Scientist: The target is a DUF7661 domain-containing protein from Nitrospirota, or possibly one domain of it: MSDLKAESLSFDVFGRMMQAKRIDGRWQLFLVGAEGKKRPVPDVSVPPHLSAEELLTFLDDLYHEFASPSHPSVRRC

The starting binder is this nanobody: EVQLVESGGGLVQPGGSLRLSCTTSTSLSRLFYVGWYRQAPGKQRELVASILRSGLLNYADSMKGRFTISRDNARNTVFLEMNNLTTEDTAVYYCNAIRIGPGRRVDDYWGQGTQVTVSS

Co-folded model of the target and the binder:
């Protein structure tokens, strides 16, 4: 099993870099700053059983107000 | 407030089939996610299958090939077809929905559950 790749996922969320980590059976979100510093994203309940593909769609829906012509969708990195 | 009503549970013999329904009080297009979970006595609630608004499907590995999730958007209903049932499928089956609301609020809704009993 290659679970190490599924434990941490990176996303370009409309120009903002985010990381999702699988911690204690739950997804936790972090913002990744320009210096690589990770800050937890507060007050977002990520459904715990989302697959990686579902998580991408979840982030696209959750942050859709930040979509722009230069960043029209969330992308996995 | 979103209400979820499960139906279609009951008693069935091993090898039998059941179709569960989850009817939502709002349009399915307003829900990010609808999923089926189950909980057997003494066990933790576990994912069975889910469907996103986009149509993307997810199945727990142990359910693949026997269970099928689908939906009827016109009837605000999500279905779980269960085939080739065994006694290990005996559980209360719950419908779950996730709504992403204004202000990035994530709302989580659960039905009351419907009992499925597989017994010879």
């Amino acid at each position: 099993m290659s679970d190490l790749k599924a434990e941490s996922l990176s996303f370009d969320v409309f120009g903002r870099m985010m990381q999702a980590k699988r911690i204690d059976g739950r997804w936790q979100l972090f913002l990744v700053g320009a210096e690589g510093k990770k800050r937890p994203v507060p007050d977002v309940s990520v459904p715990p059983h989302l697959s990686a593909e579902e998580l991408l769609t979840f982030l696209d829906d959750l942050y859709h107000e930040f979509a722009s012509p230069s960043h029209p969708s969330v992308r996995r990195c | 407030e979103v209400q979820l009503v499960e139906s279609g549970g009951g008693l069935v013999q091993p090898g039998g089939s059941l179709r569960l329904s989850c009817t939502t009080s709002t349009s399915l297009s307003r829900l990010f996610y609808v999923g089926w979970y189950r909980q057997a006595p003494g066990k933790q609630r576990e994912l069975v299958a889910s469907i996103l608004r986009s149509g993307l499907l997810n199945y727990a590995d142990s359910m693949k090939g026997r269970f099928t999730i689908s939906r009827d958007n016109a009837r605000n209903t999500v279905f779980l077809e269960m085939n080739n049932l065994t006694t290990e499928d005996t559980a209360v089956y719950y419908c779950n929905a996730i709504r992403i609301g204004p202000g990035r609020r994530v709302d989580d809704y659960w039905g009351q559950g419907t009992q499925v009993t597989v017994s010879s």

Where does it sit?

Colleague: Against the target's loop from V44 to S51 and the helical stretch from E54 to F66, which mixes hydrophobic and acidic side chains. Numbering is sequential along each chain, with no antibody scheme. All structures and binding changes here are computed, not measured.

Scientist: With the starting binder as our template, is the variant with L to T at position 56 and R to G at position 104 worse at binding?

Colleague: Yes, it is predicted to be worse. In CDR2, L56 rests against target E53 and E54, whereas threonine only grazes E54. In CDR3, R104 lies against target L62 and Y63 and forms a salt bridge with E65, while glycine hardly reaches L62. The pose shifts too, and either loss could matter.

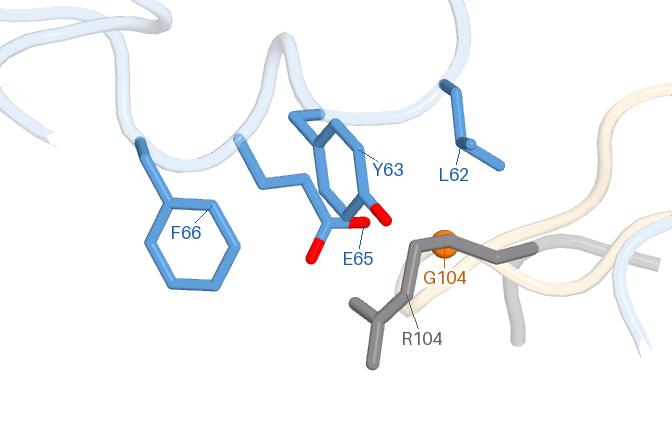
R to G at position 104, with the old residue gray, the new one orange, and target L62, Y63, E65 and F66 blue. Dashes in these pictures mark polar contacts in a single prediction; the description keeps to bonds found in a majority of the models.

Scientist: What is the impact of F to Y at position 32 with R to E at position 104?

Colleague: Predicted binding strength falls sharply, with no reliable pose to inspect. F32 in CDR1 sits against target T57, F58 and D61, where an added hydroxyl may fit poorly. Glutamate at 104 could also repel target E65.

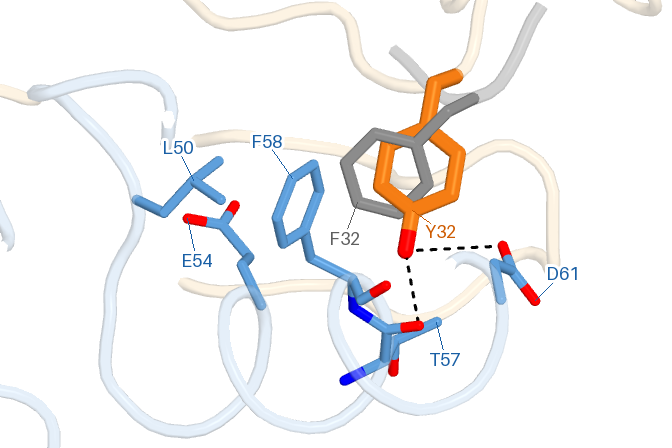
F to Y at position 32, beside target L50, E54, T57, F58 and D61.

Scientist: Do L to K at position 56 and R to F at position 104 damage binding?

Colleague: They do; modelled binding suffers badly, and the binder's placement becomes uncertain. Lysine might suit target E53 and E54, but phenylalanine cannot replace the salt bridge to target E65. The two effects cannot be separated here.

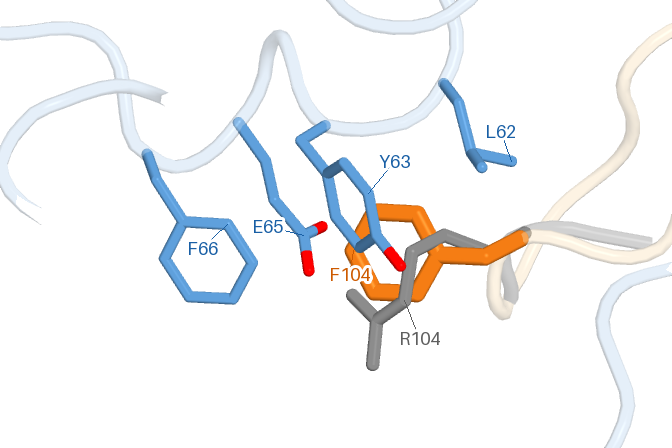
R to F at position 104, beside target L62, Y63, E65 and F66.

Scientist: Would a variant with L to R at position 56, I to P at position 100 and G to R at position 101 bind better or worse?

Colleague: Better, by prediction, so it becomes the template. R56 keeps contact with target E54, adding a salt bridge to it and a hydrogen bond to the target's H49 backbone. In CDR3, P100 covers target F58, D61 and L62 as isoleucine does, perhaps stiffening the loop, while R101 just brushes D61 and L62.

The pose shifts, bringing binder F32 and Y33 onto target P47 but costing some contacts, including binder S50's hydrogen bond to target E54. No single mutation can take the credit.

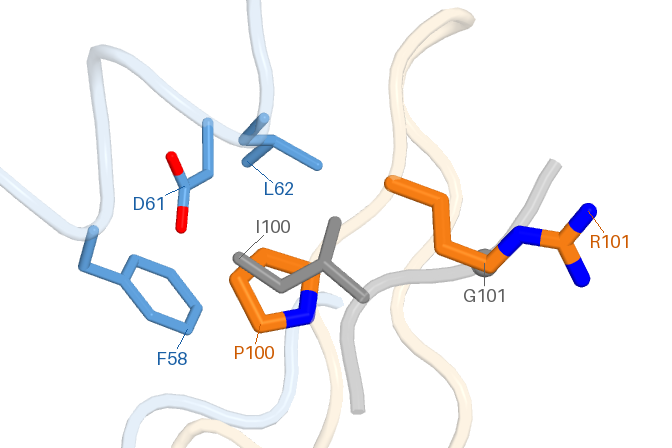
I to P at position 100 and G to R at position 101, beside target F58, D61 and L62.

Scientist: Do R to T at position 56, G to S at position 103 and R to G at position 104 improve binding?

Colleague: No, predicted binding is far worse, and no dependable pose emerges. In the template, G103's backbone hydrogen-bonds to target E65. R104 pairs its backbone with that of target L62, leans on Y63 and F66, and bridges to E65. Removing both arginines plausibly loosens both ends of the site.

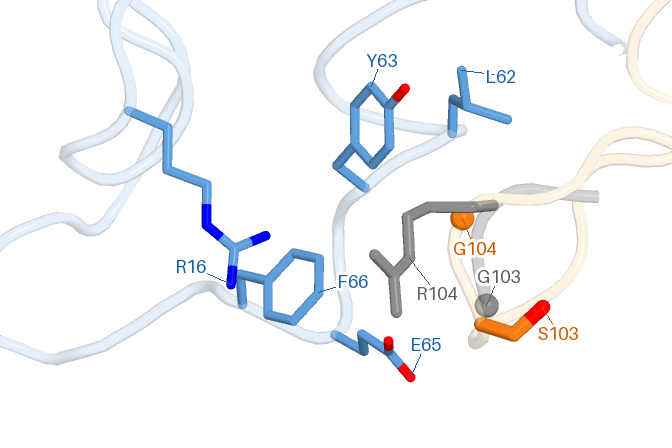
R to G at position 104 and G to S at position 103, beside target R16, L62, Y63, E65 and F66.

Scientist: Is the variant with Y to I at position 33, I to V at position 98 and R to M at position 104 worse than the template?

Colleague: Yes, far worse in the model, which cannot place it reliably. Y33 in CDR1 covers target P47 and P48, and I98 in CDR3 also meets P47. Smaller side chains may cover those proline rings less well, and methionine has no charge for target E65.

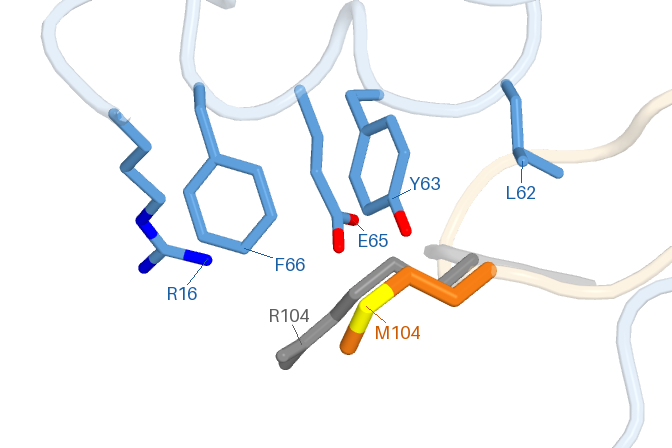
R to M at position 104, beside target R16, L62, Y63, E65 and F66.

Scientist: What does R to G at position 56 do by itself?

Colleague: Computed binding strength drops steeply. Glycine makes no lasting target contact, giving up the E54 salt bridge and the H49 backbone hydrogen bond. This isolates the value of R56, probably its reach and charge together.

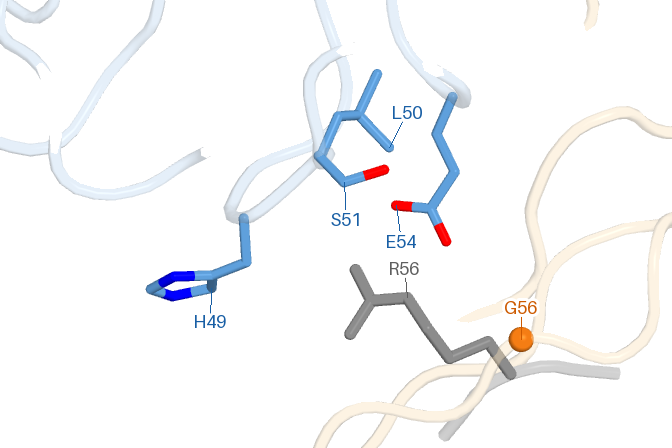
R to G at position 56, beside target H49, L50, S51 and E54.

Scientist: Does R to F at position 105 harm binding?

Colleague: It does; predicted binding suffers greatly, leaving no trustworthy pose. R105 in CDR3 only skims target L62, so its contacts don't explain the loss.

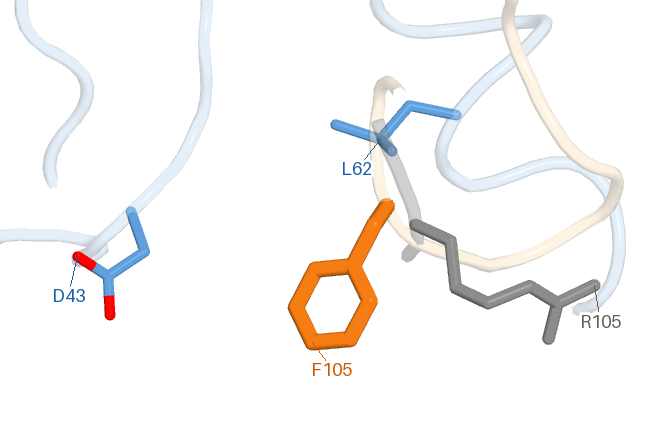
R to F at position 105, with the variant laid onto the template's pose beside target D43 and L62.

Scientist: Would L to I at position 31 with N to Y at position 58 bind better or worse?

Colleague: Better than the template in the prediction, and both mutations carry forward. Position 31 in CDR1 has no sustained target contact either way. Position 58 in CDR2 meets target H49 before and after, and tyrosine may offer the histidine ring a broader surface, though neither mutation is tried alone.

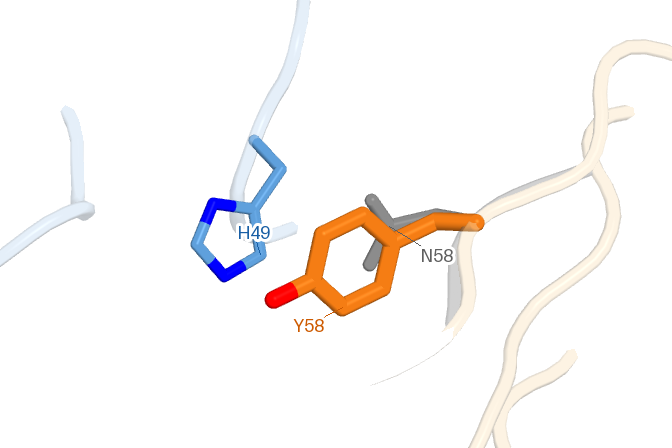
N to Y at position 58, beside target H49.

Scientist: Does G to V at position 103 make it bind better?

Colleague: Yes, predicted binding goes up, making this the template. Valine, like glycine, only brushes target L62 and E65. However, neighbouring binder P102 now rests on target H64 and forms a backbone-to-backbone hydrogen bond with E65. Replacing flexible glycine may favor a CDR3 shape that seats this proline.

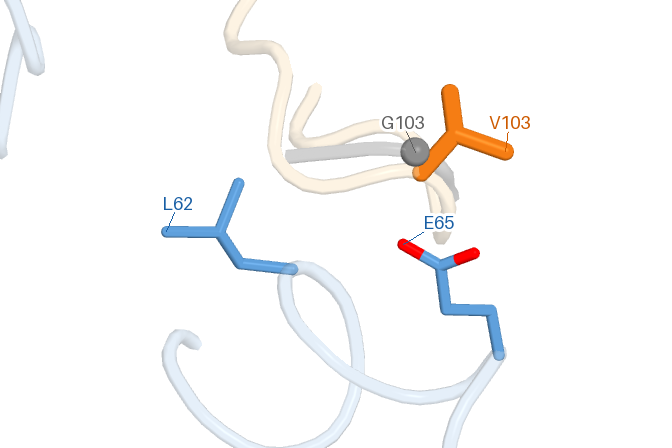
G to V at position 103, beside target L62 and E65.

Scientist: Is the variant with F to L at position 32, L to M at position 52 and Y to W at position 58 worse?

Colleague: Yes, it is predicted to be far worse, and its pose is unresolved. In the template, F32 nestles among target P47, L50, T57 and F58, and L52 in CDR2 meets target L50 and E54. Y58 now also hydrogen-bonds to target H49. The replacements are all hydrophobic, which suggests that shape matters too.

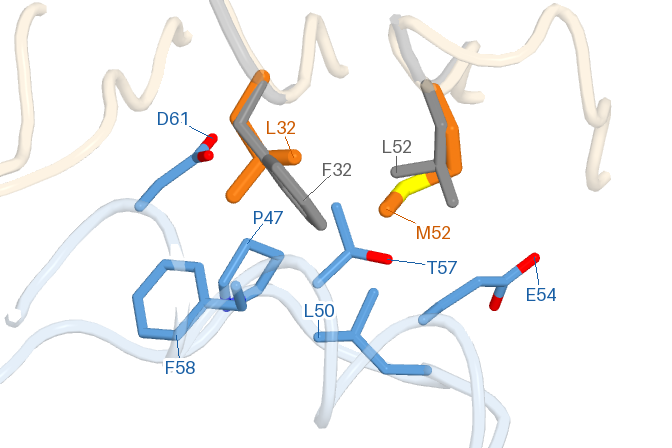
F to L at position 32 and L to M at position 52, laid onto the template's pose beside target P47, L50, E54, T57, F58 and D61.

Scientist: How do I to W at position 98, R to M at position 104 and D to H at position 108 affect binding?

Colleague: Expected binding strength decreases greatly. Position 98 moves from target P47 to V44 and S45. M104 still meets target Y63 and F66 and reaches R16, but loses the E65 salt bridge and L62 backbone bond. Position 108, also in CDR3, trades its hydrogen bond with target S45 for one to the D43 backbone. The pose shifts, perhaps to fit the bulky tryptophan, and binder F32 leaves target P47, L50 and T57.

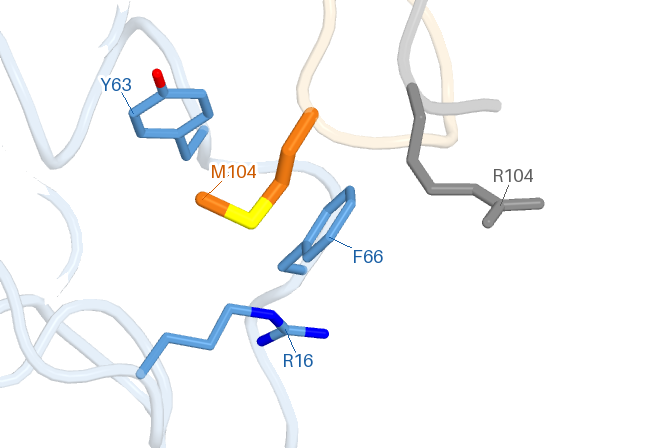
R to M at position 104, with the old binder laid onto the new pose beside target R16, Y63 and F66.

Scientist: Does R to T at position 56 alone damage binding?

Colleague: It does; modelled binding suffers. Threonine makes only glancing contact with target E54 and loses the H49 backbone bond. A short polar side chain apparently cannot stand in for a long, charged one.

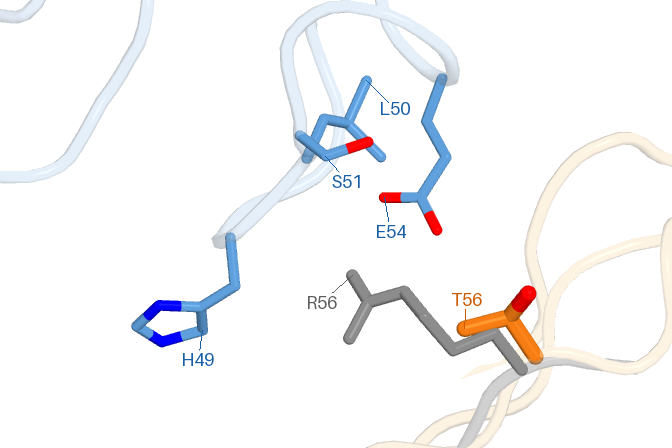
R to T at position 56, beside target H49, L50, S51 and E54.

Scientist: Would F to P at position 32, Y to M at position 58 and I to D at position 98 leave binding better or worse?

Colleague: Far worse, by prediction, with no convincing pose. Proline removes the aromatic ring between the target's loop and helix, methionine lacks tyrosine's ring and hydroxyl for target H49, and aspartate would put a charge against target P47. Any of these could contribute.

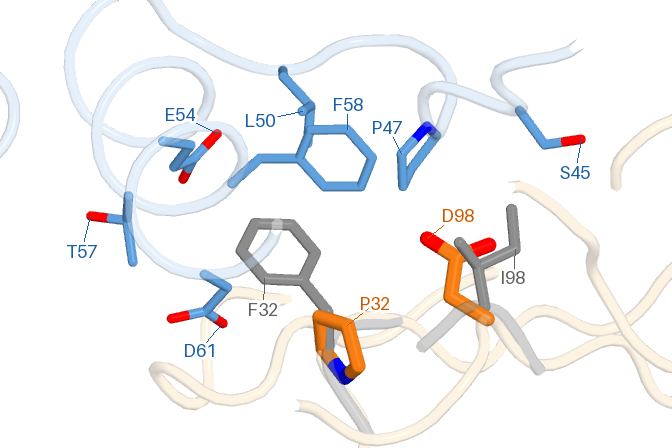
F to P at position 32 and I to D at position 98, laid onto the template's pose beside target S45, P47, L50, E54, T57, F58 and D61.

Scientist: Does L to S at position 52 help binding?

Colleague: No, it is expected to bind far worse, and its placement is unclear. Small, polar serine probably cannot fill the space leucine occupies against target L50 and E54.

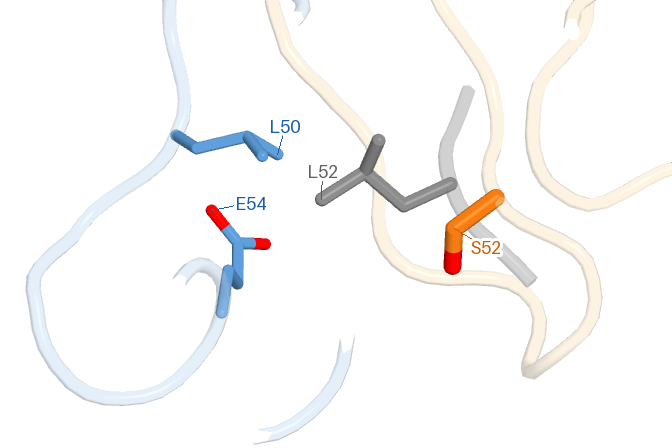
L to S at position 52, beside target L50 and E54.

Scientist: Is the variant with P to Y at position 102 worse than the template?

Colleague: Yes, far worse in the prediction. Tyrosine loses the contact with target H64 and the backbone bond to E65, which it merely grazes. Proline's constrained ring may be what positions this part of CDR3.

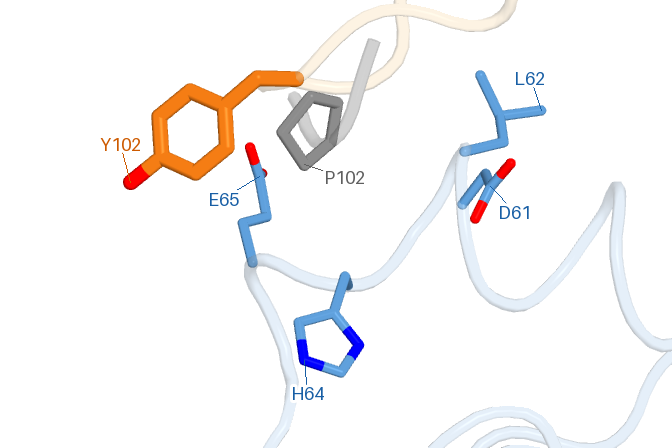
P to Y at position 102, beside target D61, L62, H64 and E65.

Scientist: Which design is best overall?

Colleague: The one carrying I31, R56, Y58, P100, R101 and V103, which is predicted to bind far better than the start and has a confidently modelled interface: EVQLVESGGGLVQPGGSLRLSCTTSTSLSRIFYVGWYRQAPGKQRELVASILRSGRLYYADSMKGRFTISRDNARNTVFLEMNNLTTEDTAVYYCNAIRPRPVRRVDDYWGQGTQVTVSS

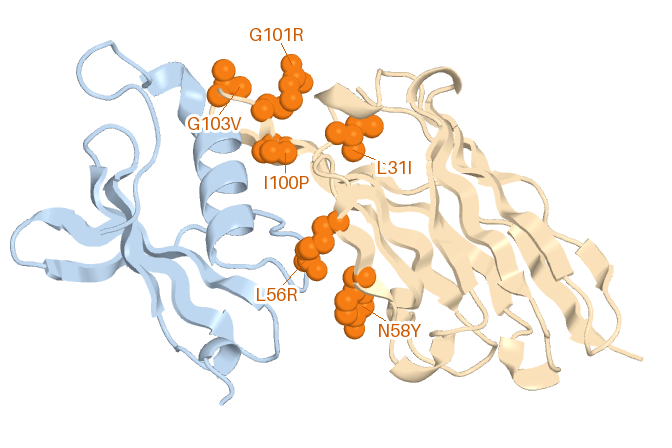
The whole final complex, with the target pale blue, the binder pale orange and side chains that differ from the start as orange spheres.

Scientist: What does this target want from a binder?

Colleague: The predictions favor arginines facing its acidic helical residues: binder R56 at target E54, R53 at D61 and R104 at E65. Single mutations support R56. Every variant replacing R104 fares worse, but always alongside other mutations, and R53 is never varied.

They also favor well-fitted hydrophobic side chains at binder F32, L52, I98, P100 and V106, over target P47, L50, F58 and L62. Along the target's loop, binder Y33 and Y58 supply aromatic rings for P47 through H49, and binder D108 hydrogen-bonds to S45. In CDR3, proline at 102 with valine at 103 favors contact with target H64 and E65.

They argue against short, uncharged residues at 56, serine at 52, tyrosine at 102 and phenylalanine at 105. Less directly, they discourage reshaping F32 or I98, or removing the positive charge at 104.